Biochemist: The target is a thiol-disulfide isomerase or thioredoxin from Nonomuraea.

Target sequence: MPATLKFSARTLDGAAFQGASLAGRPVAFWFWAPWCPKCLSEAPAVKTAAGTYREVAFVGVAGLDTEAAMKEFVQRTGTGHLVHLSDAKGAVWTKLGISQQSTFVFMKPDGSIKKAAGPLSQDKLDAHLRELLGR

Starting nanobody, numbered sequentially along the chain: EVQLQESGGGLVQAGGSLRLSCAASGRTFSIGLMGWFRQAPGKEREFVAEILWDGGITYYADSVKGRFTISRDNAKNTVYLQMNSLKPEDTAVYYCAAAREDDSPERYWGQGTQVTVSS

Computed backbone of the complex, before any changes:
Amino acid sequence: MPATLKFSARTLDGAAFQGASLAGRPVAFWFWAPWCPKCLSEAPAVKTAAGTYREVAFVGVAGLDTEAAMKEFVQRTGTGHLVHLSDAKGAVWTKLGISQQSTFVFMKPDGSIKKAAGPLSQDKLDAHLRELLGR
Amino acid sequence: EVQLQESGGGLVQAGGSLRLSCAASGRTFSIGLMGWFRQAPGKEREFVAEILWDGGITYYADSVKGRFTISRDNAKNTVYLQMNSLKPEDTAVYYCAAAREDDSPERYWGQGTQVTVSS
């Protein structure tokens, strides 16, 4: 199990979440903040990709604001079908070395990662996901 | 040093309409997004609506979807909130807010305008 998956968090729905549950799967992490123009601009592409690439575990990691604001973001962007982690204290952000919102981390099943700064258009996000899946 | 000036608040009967305006002035940085929040007495400030300056994508709180419409006039650096089918629950101080196009965490707030919906 990769060291980067050795974390515990809670989802915005209040459920416990263990990073270890993602081991051996292709993962796309999306680091976002509620009042973030880049995050809001890329949210439609993330919403579409999560429905298209169902073999990829999409995990939103919300930070830099209150949990109430994070829930409002998920509601207004329509991204509630993704798992979203409440990371107001930044533990998951720190674990993955992320210091800026609108950042993606693509993790292969072997735990190797590739980071990409957003905003990502649908075409760019698709390209990263195809690469992640070896297509 | 950005100044946000709200207008258009007032007293209206339930079922009525109001149109709020917010003009941005006094700053040269690029605005990335503008929006509206509201705060009722004894409650936390809550999100109402927002519009991305580039592309014009809009988002709304569930409580106002279908009743409120946000729009912008780029030439005037102004955002509008058309509020229809108003309910007593919409009574609040409405605040205009703006964020920069870059990743700055700064938020800019107006002074607020009172909206009161009587039953």

Structural biologist: All the structures and outcomes here are computed predictions, not measurements.

Biochemist: Round 1 puts p.Ser104Pro and p.Arg107Lys into the binder's CDR3. If built, would this variant outbind the starting design?

Structural biologist: Most likely, yes, so it becomes the template, the design we build on and compare against. Lys107 keeps arginine's packing against target Trp35 and its salt bridge to target Asp65. Pro104 grazes target Gln101, where serine had no stable contact. Nearby, binder Pro105 gains target Leu64, while binder Asp103 loses its salt bridge to target Lys38. Proline may stiffen the loop usefully, but neither substitution can be credited alone.

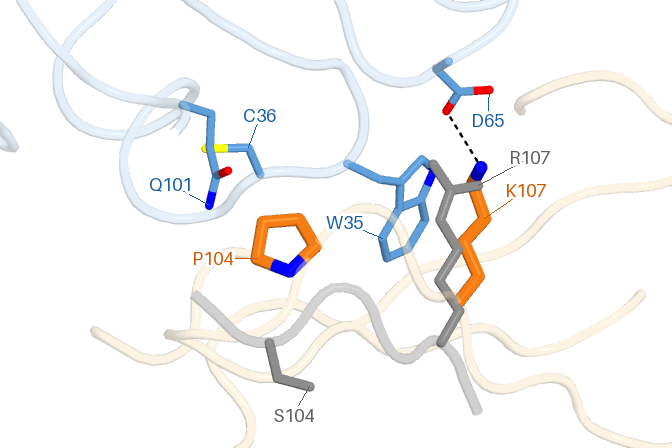
The p.Arg107Lys and p.Ser104Pro sites, with old side chains gray, new ones orange, and target Trp35, Cys36, Asp65 and Gln101 blue. Each close-up shows one of several predicted models, with close polar atoms joined by dashes; the text follows the consensus of the predictions, so the two can differ.

Biochemist: In round 2, is p.Gly32Lys in CDR1 likely to strengthen binding?

Structural biologist: Yes, likely, and it joins the template. Glycine only brushes target Pro37, whereas lysine rests against it, plausibly through the hydrocarbon part of its side chain. Binder Pro105 trades target Leu64 for Pro37, and binder Phe47 gains a backbone hydrogen bond to target Glu72.

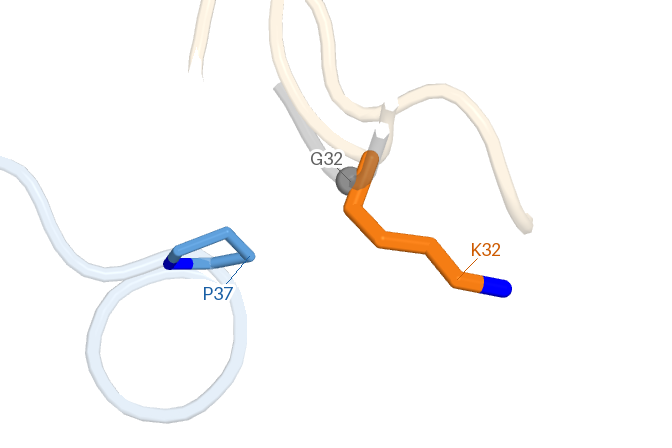
The p.Gly32Lys site with target Pro37.

Biochemist: Tell me whether round 3, p.Met34Val with p.Glu101Trp, improves predicted affinity.

Structural biologist: No, predicted affinity drops, and the template stands. In CDR3, Glu101 lies against target Lys38, and tryptophan adds target Pro37 and Pro119. However, Val34 loses methionine's faint touch on target Trp35, and binder Phe47 loses its new hydrogen bond. Reaching more of the target does not ensure a better design.

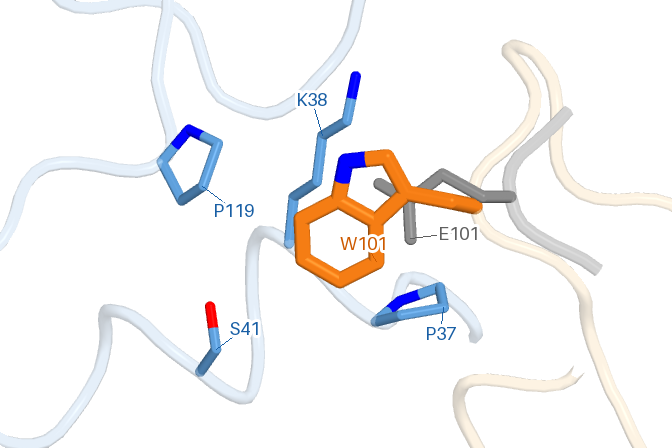
The p.Glu101Trp site with target Pro37, Lys38, Ser41 and Pro119.

Biochemist: How does round 4, with p.Lys32Ile, p.Leu52Gln and p.Tyr59Arg, stack up against the template?

Structural biologist: Far behind in predicted binding, with no reliable placement on the target. In the template, Lys32 meets target Pro37, and Leu52 covers target Pro37, Leu40 and Ser41. Binder Tyr59 lies against target Leu40, Arg76 and Thr77 and hydrogen-bonds to the Leu40 backbone. Glutamine may be too polar for that patch, and arginine may repel target Arg76, but the effects cannot be separated.

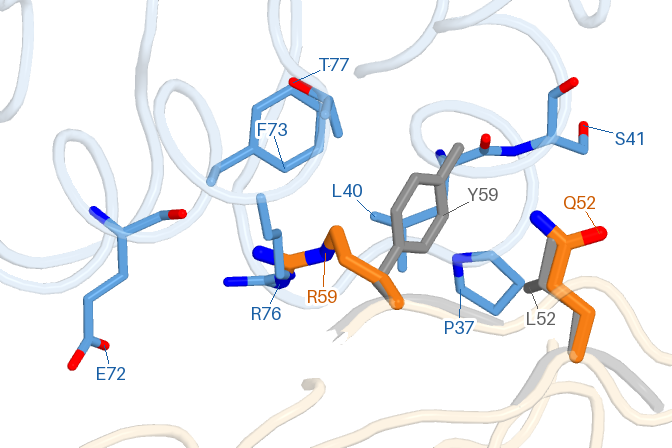
The p.Tyr59Arg and p.Leu52Gln sites, laid onto the earlier pose, with target Pro37, Leu40, Ser41, Arg76 and Thr77.

Biochemist: Round 5 brings p.Ala99Met and p.Asp102Asn. Would that variant beat the template?

Structural biologist: Probably not; it is predicted to fall far short. Binder Ala99 sits against target Trp35 and Pro37, while Asp102 only skims target Gln101. I suspect methionine is too large, though there is no dependable pose to check.

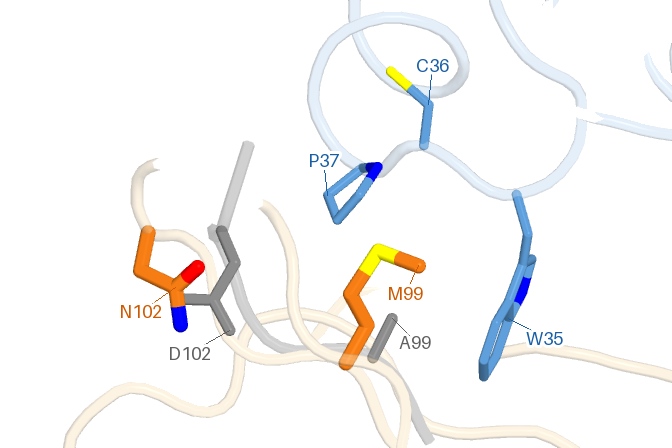
The p.Ala99Met and p.Asp102Asn sites with target Trp35, Cys36 and Pro37.

Biochemist: Are p.Glu101Asp, p.Pro105Ser and p.Lys107Arg in round 6 likely to strengthen binding?

Structural biologist: No, they probably weaken it greatly, and the docking becomes uncertain. Arg107 makes the same contacts in the starting design as lysine does now, so suspicion leans toward the other two. Aspartate shortens the side chain meeting target Lys38, and serine removes a ring resting on target Cys36, Pro37 and Gln101.

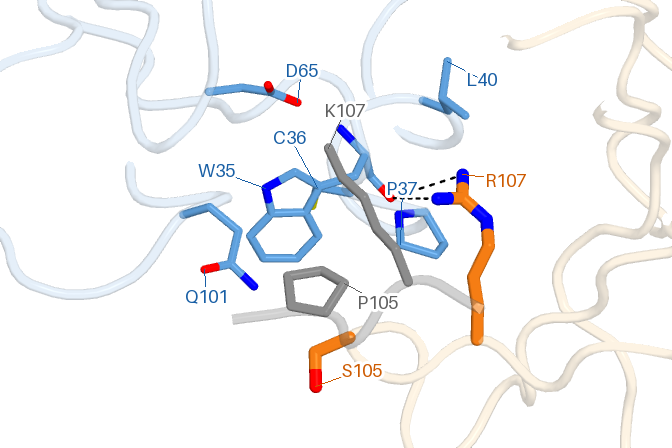
The p.Pro105Ser and p.Lys107Arg sites with target Trp35, Cys36, Pro37, Asp65 and Gln101.

Biochemist: Does p.Lys32His in round 7 improve the modelled affinity?

Structural biologist: No, modelled affinity drops sharply. Histidine touches target Pro37 just as lysine does, so the contacts don't explain it. Lysine's flexibility or positive charge may matter.

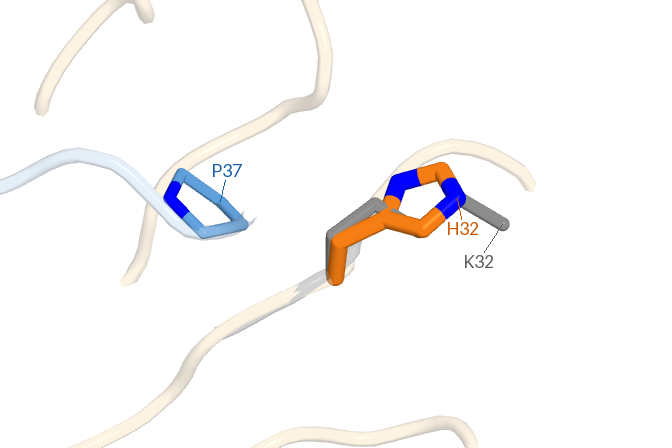
The p.Lys32His site with target Pro37.

Biochemist: How does p.Glu50Met, in round 8, compare with the template?

Structural biologist: Behind it in predicted binding. Glu50 in CDR2 contacts target Trp35 and Leu40 and forms a salt bridge with target Arg76. Methionine keeps only an uncharged contact with Arg76, and binder Leu33 and Leu52 both lose target Pro37. New contacts elsewhere, with target Ser41 and Gln101, don't compensate, which suggests the charge pair helps seat the binder.

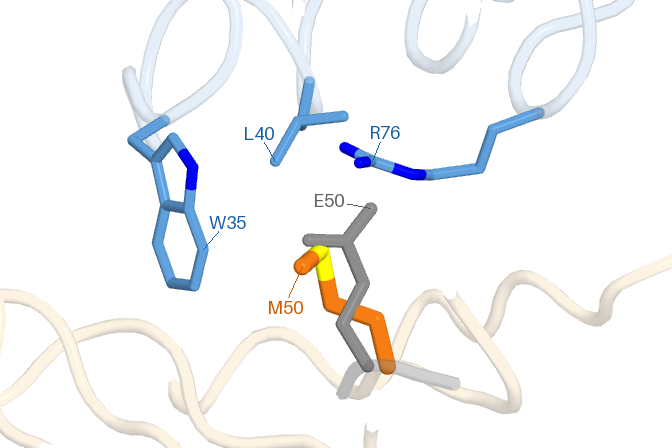
The p.Glu50Met site with target Trp35, Leu40 and Arg76.

Biochemist: If the round 9 variant, p.Trp53Val, were built, would it beat the template?

Structural biologist: Probably not; they are predicted to be about even, and Trp53 stays. Neither side chain at this CDR2 position holds a lasting contact with the target, which may explain the tolerance. Binder Pro105 picks up target Trp35 without evident benefit.

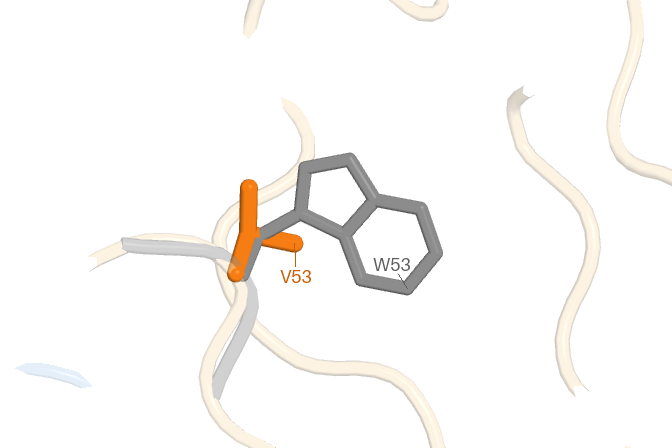
The p.Trp53Val site, with no target residue near enough to draw.

Biochemist: Round 10 combines p.Leu52Tyr, p.Ala98Leu and p.Asp102Tyr. Is that likely to strengthen binding?

Structural biologist: No, it probably weakens it a great deal, and the binder docks differently. Tyr52 hydrogen-bonds to target Gln101 instead of covering Pro37, Leu40 and Ser41. Leu98 loses alanine's light touch on target Trp35, and position 102 moves from grazing target Gln101 to lying against target Thr66. The added bulk may not fit the original arrangement.

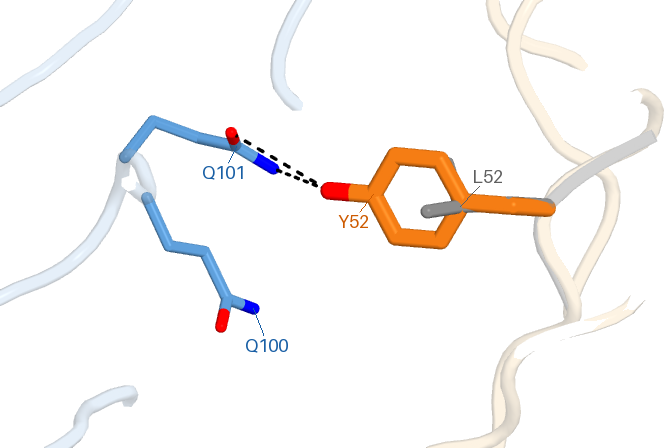
The p.Leu52Tyr site, with the old binder laid onto the new pose, beside target Gln100 and Gln101.

Biochemist: Tell me whether round 11, with p.Ile57Met, p.Pro105Ala and p.Glu106Lys, improves computed affinity.

Structural biologist: Yes, computed affinity improves, and all three enter the template. Ile57 in CDR2 hardly reaches target Ser41, whereas the longer methionine settles against both Ser41 and Pro44. Lys106 brushes target Trp35, where glutamate had no stable contact. Ala105 gives up proline's packing, keeping just a trace of contact with target Gln101, so that ring is dispensable in this combination. Methionine's reach is a plausible cause, but no variant isolates it.

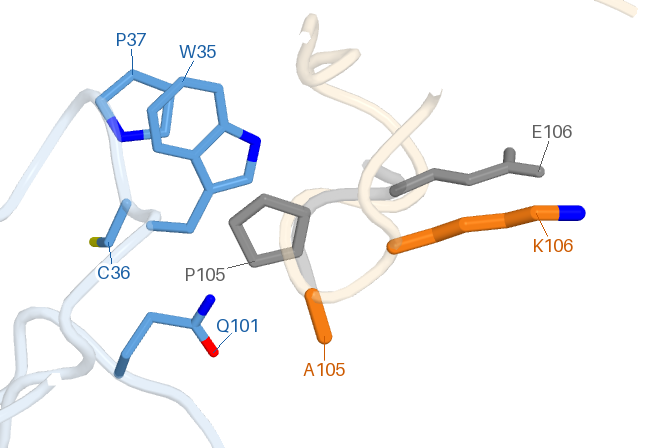
The p.Pro105Ala and p.Glu106Lys sites with target Trp35, Cys36, Pro37 and Gln101.

Biochemist: How does round 12, p.Gly35Ala with p.Leu52Phe, stack up against this template?

Structural biologist: Far behind in predicted binding, without a trustworthy pose. Binder Gly35 just touches target Trp35, so even a methyl group might crowd it. Phenylalanine keeps Leu52's hydrophobic character but may be the wrong shape for target Pro37, Leu40 and Ser41.

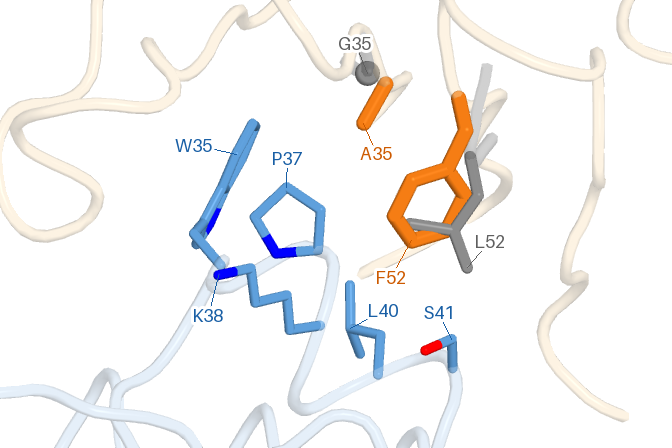
The p.Leu52Phe and p.Gly35Ala sites with target Trp35, Pro37, Lys38, Leu40 and Ser41.

Biochemist: Would p.Ala97Asp, in round 13, beat the template if built?

Structural biologist: Probably not; it is expected to fall far short, and no convincing complex emerges. Ala97 in CDR3 sits against target Trp35. Aspartate would presumably bury a charge beside that ring, shedding water with nothing to repay the cost.

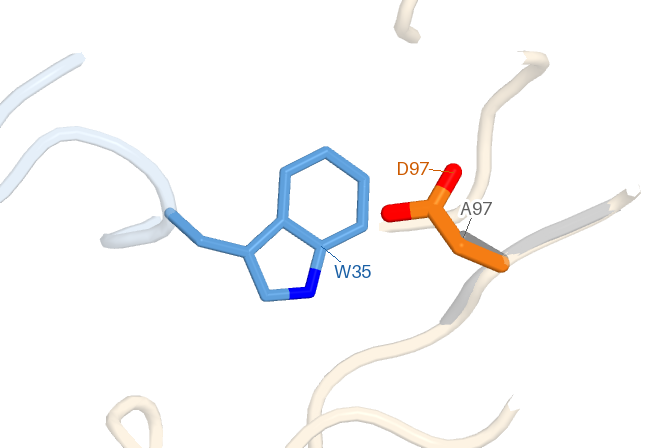
The p.Ala97Asp site, laid onto the earlier pose, with target Trp35.

Biochemist: In round 14, are p.Met57Phe and p.Ala99Phe likely to strengthen binding?

Structural biologist: No, they probably weaken it severely, leaving the pose unresolved. Rigid rings replace a flexible methionine on target Ser41 and Pro44 and a methyl group on target Trp35. Crowding at binder position 99 would agree with round 5, though either ring could be responsible.

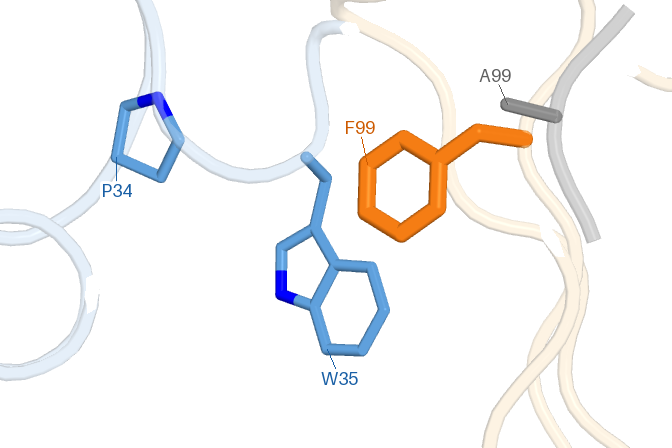
The p.Ala99Phe site with target Pro34 and Trp35.

Biochemist: Does round 15, with p.Met57Ile, p.Ala99Val and p.Glu101Asp, improve predicted affinity?

Structural biologist: No, predicted affinity drops steeply. Ile57 loses target Pro44 and only skims Ser41. Val99 keeps target Trp35 and adds Pro37, while neither acid at binder position 101 holds a contact. Binder Asp102 gains target Lys38 and binder Pro104 gains target Trp35 and Cys36, but binder Glu50 loses Trp35. Valine may be displacing its neighbours, on top of the lost methionine contacts.

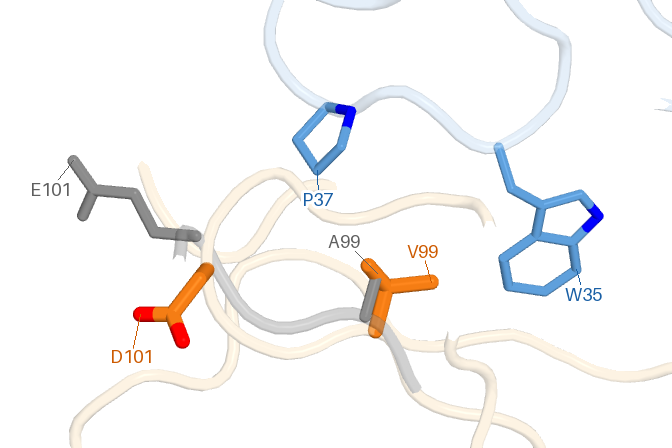
The p.Ala99Val and p.Glu101Asp sites with target Trp35 and Pro37.

Biochemist: How does round 16, p.Leu52Phe with p.Tyr59Met, compare with the template?

Structural biologist: Far behind in predicted binding, with no credible docking. Methionine lacks the hydroxyl that tyrosine can offer the backbone of target Leu40, and phenylalanine may again fit poorly over target Pro37, Leu40 and Ser41. Their shares of the loss are unknown.

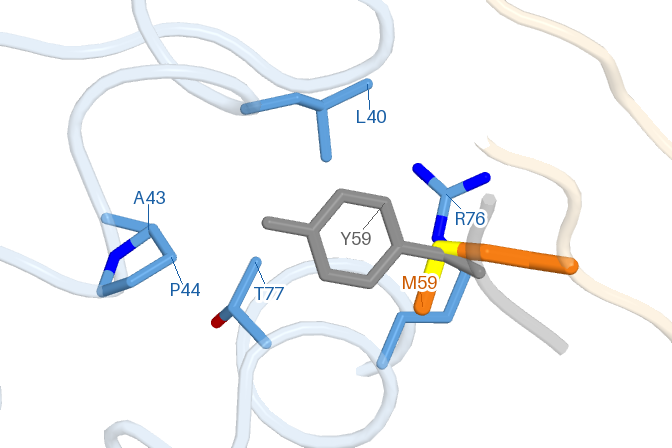
The p.Tyr59Met site with target Leu40, Ala43, Pro44, Arg76 and Thr77.

Biochemist: Which design comes out best overall?

Structural biologist: The round 11 template, predicted to bind far better than the start, with a confidently modelled interface. It carries p.Gly32Lys, p.Ile57Met, p.Ser104Pro, p.Pro105Ala, p.Glu106Lys and p.Arg107Lys.

Final sequence: EVQLQESGGGLVQAGGSLRLSCAASGRTFSIKLMGWFRQAPGKEREFVAEILWDGGMTYYADSVKGRFTISRDNAKNTVYLQMNSLKPEDTAVYYCAAAREDDPAKKYWGQGTQVTVSS

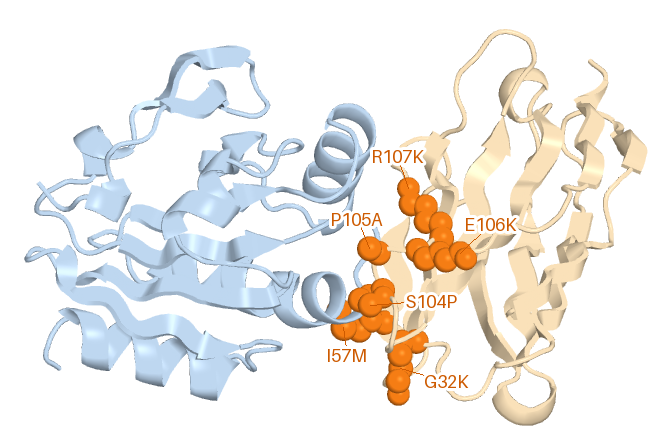
The whole final complex, with the target pale blue, the binder pale orange, and side chains that differ from the start as orange spheres.

Biochemist: So what does this target want from a binder?

Structural biologist: The predictions favor surrounding target Trp35 with binder Leu33, Phe37 and the small Ala97 and Ala99, plus a backbone hydrogen bond from Ala98. Along the target helix from Pro37 to Pro44, they favor binder Lys32 and the nonaromatic, hydrophobic Leu52 and Met57, with Tyr59 hydrogen-bonding to the target backbone. Polar pairs complete the interface: binder Glu50 with target Arg76, binder Lys107 with target Asp65, and binder Asp62 with target Gln75. Binder Phe47 lies against target Glu72 and Arg76.

Single substitutions argue against histidine at binder position 32, replacing the acid at 50 with methionine, and aspartate at 97. The predictions also disfavor enlarging binder Gly35, Ala98 or Ala99 and replacing Leu52 or Tyr59, although that evidence comes only from combined substitutions.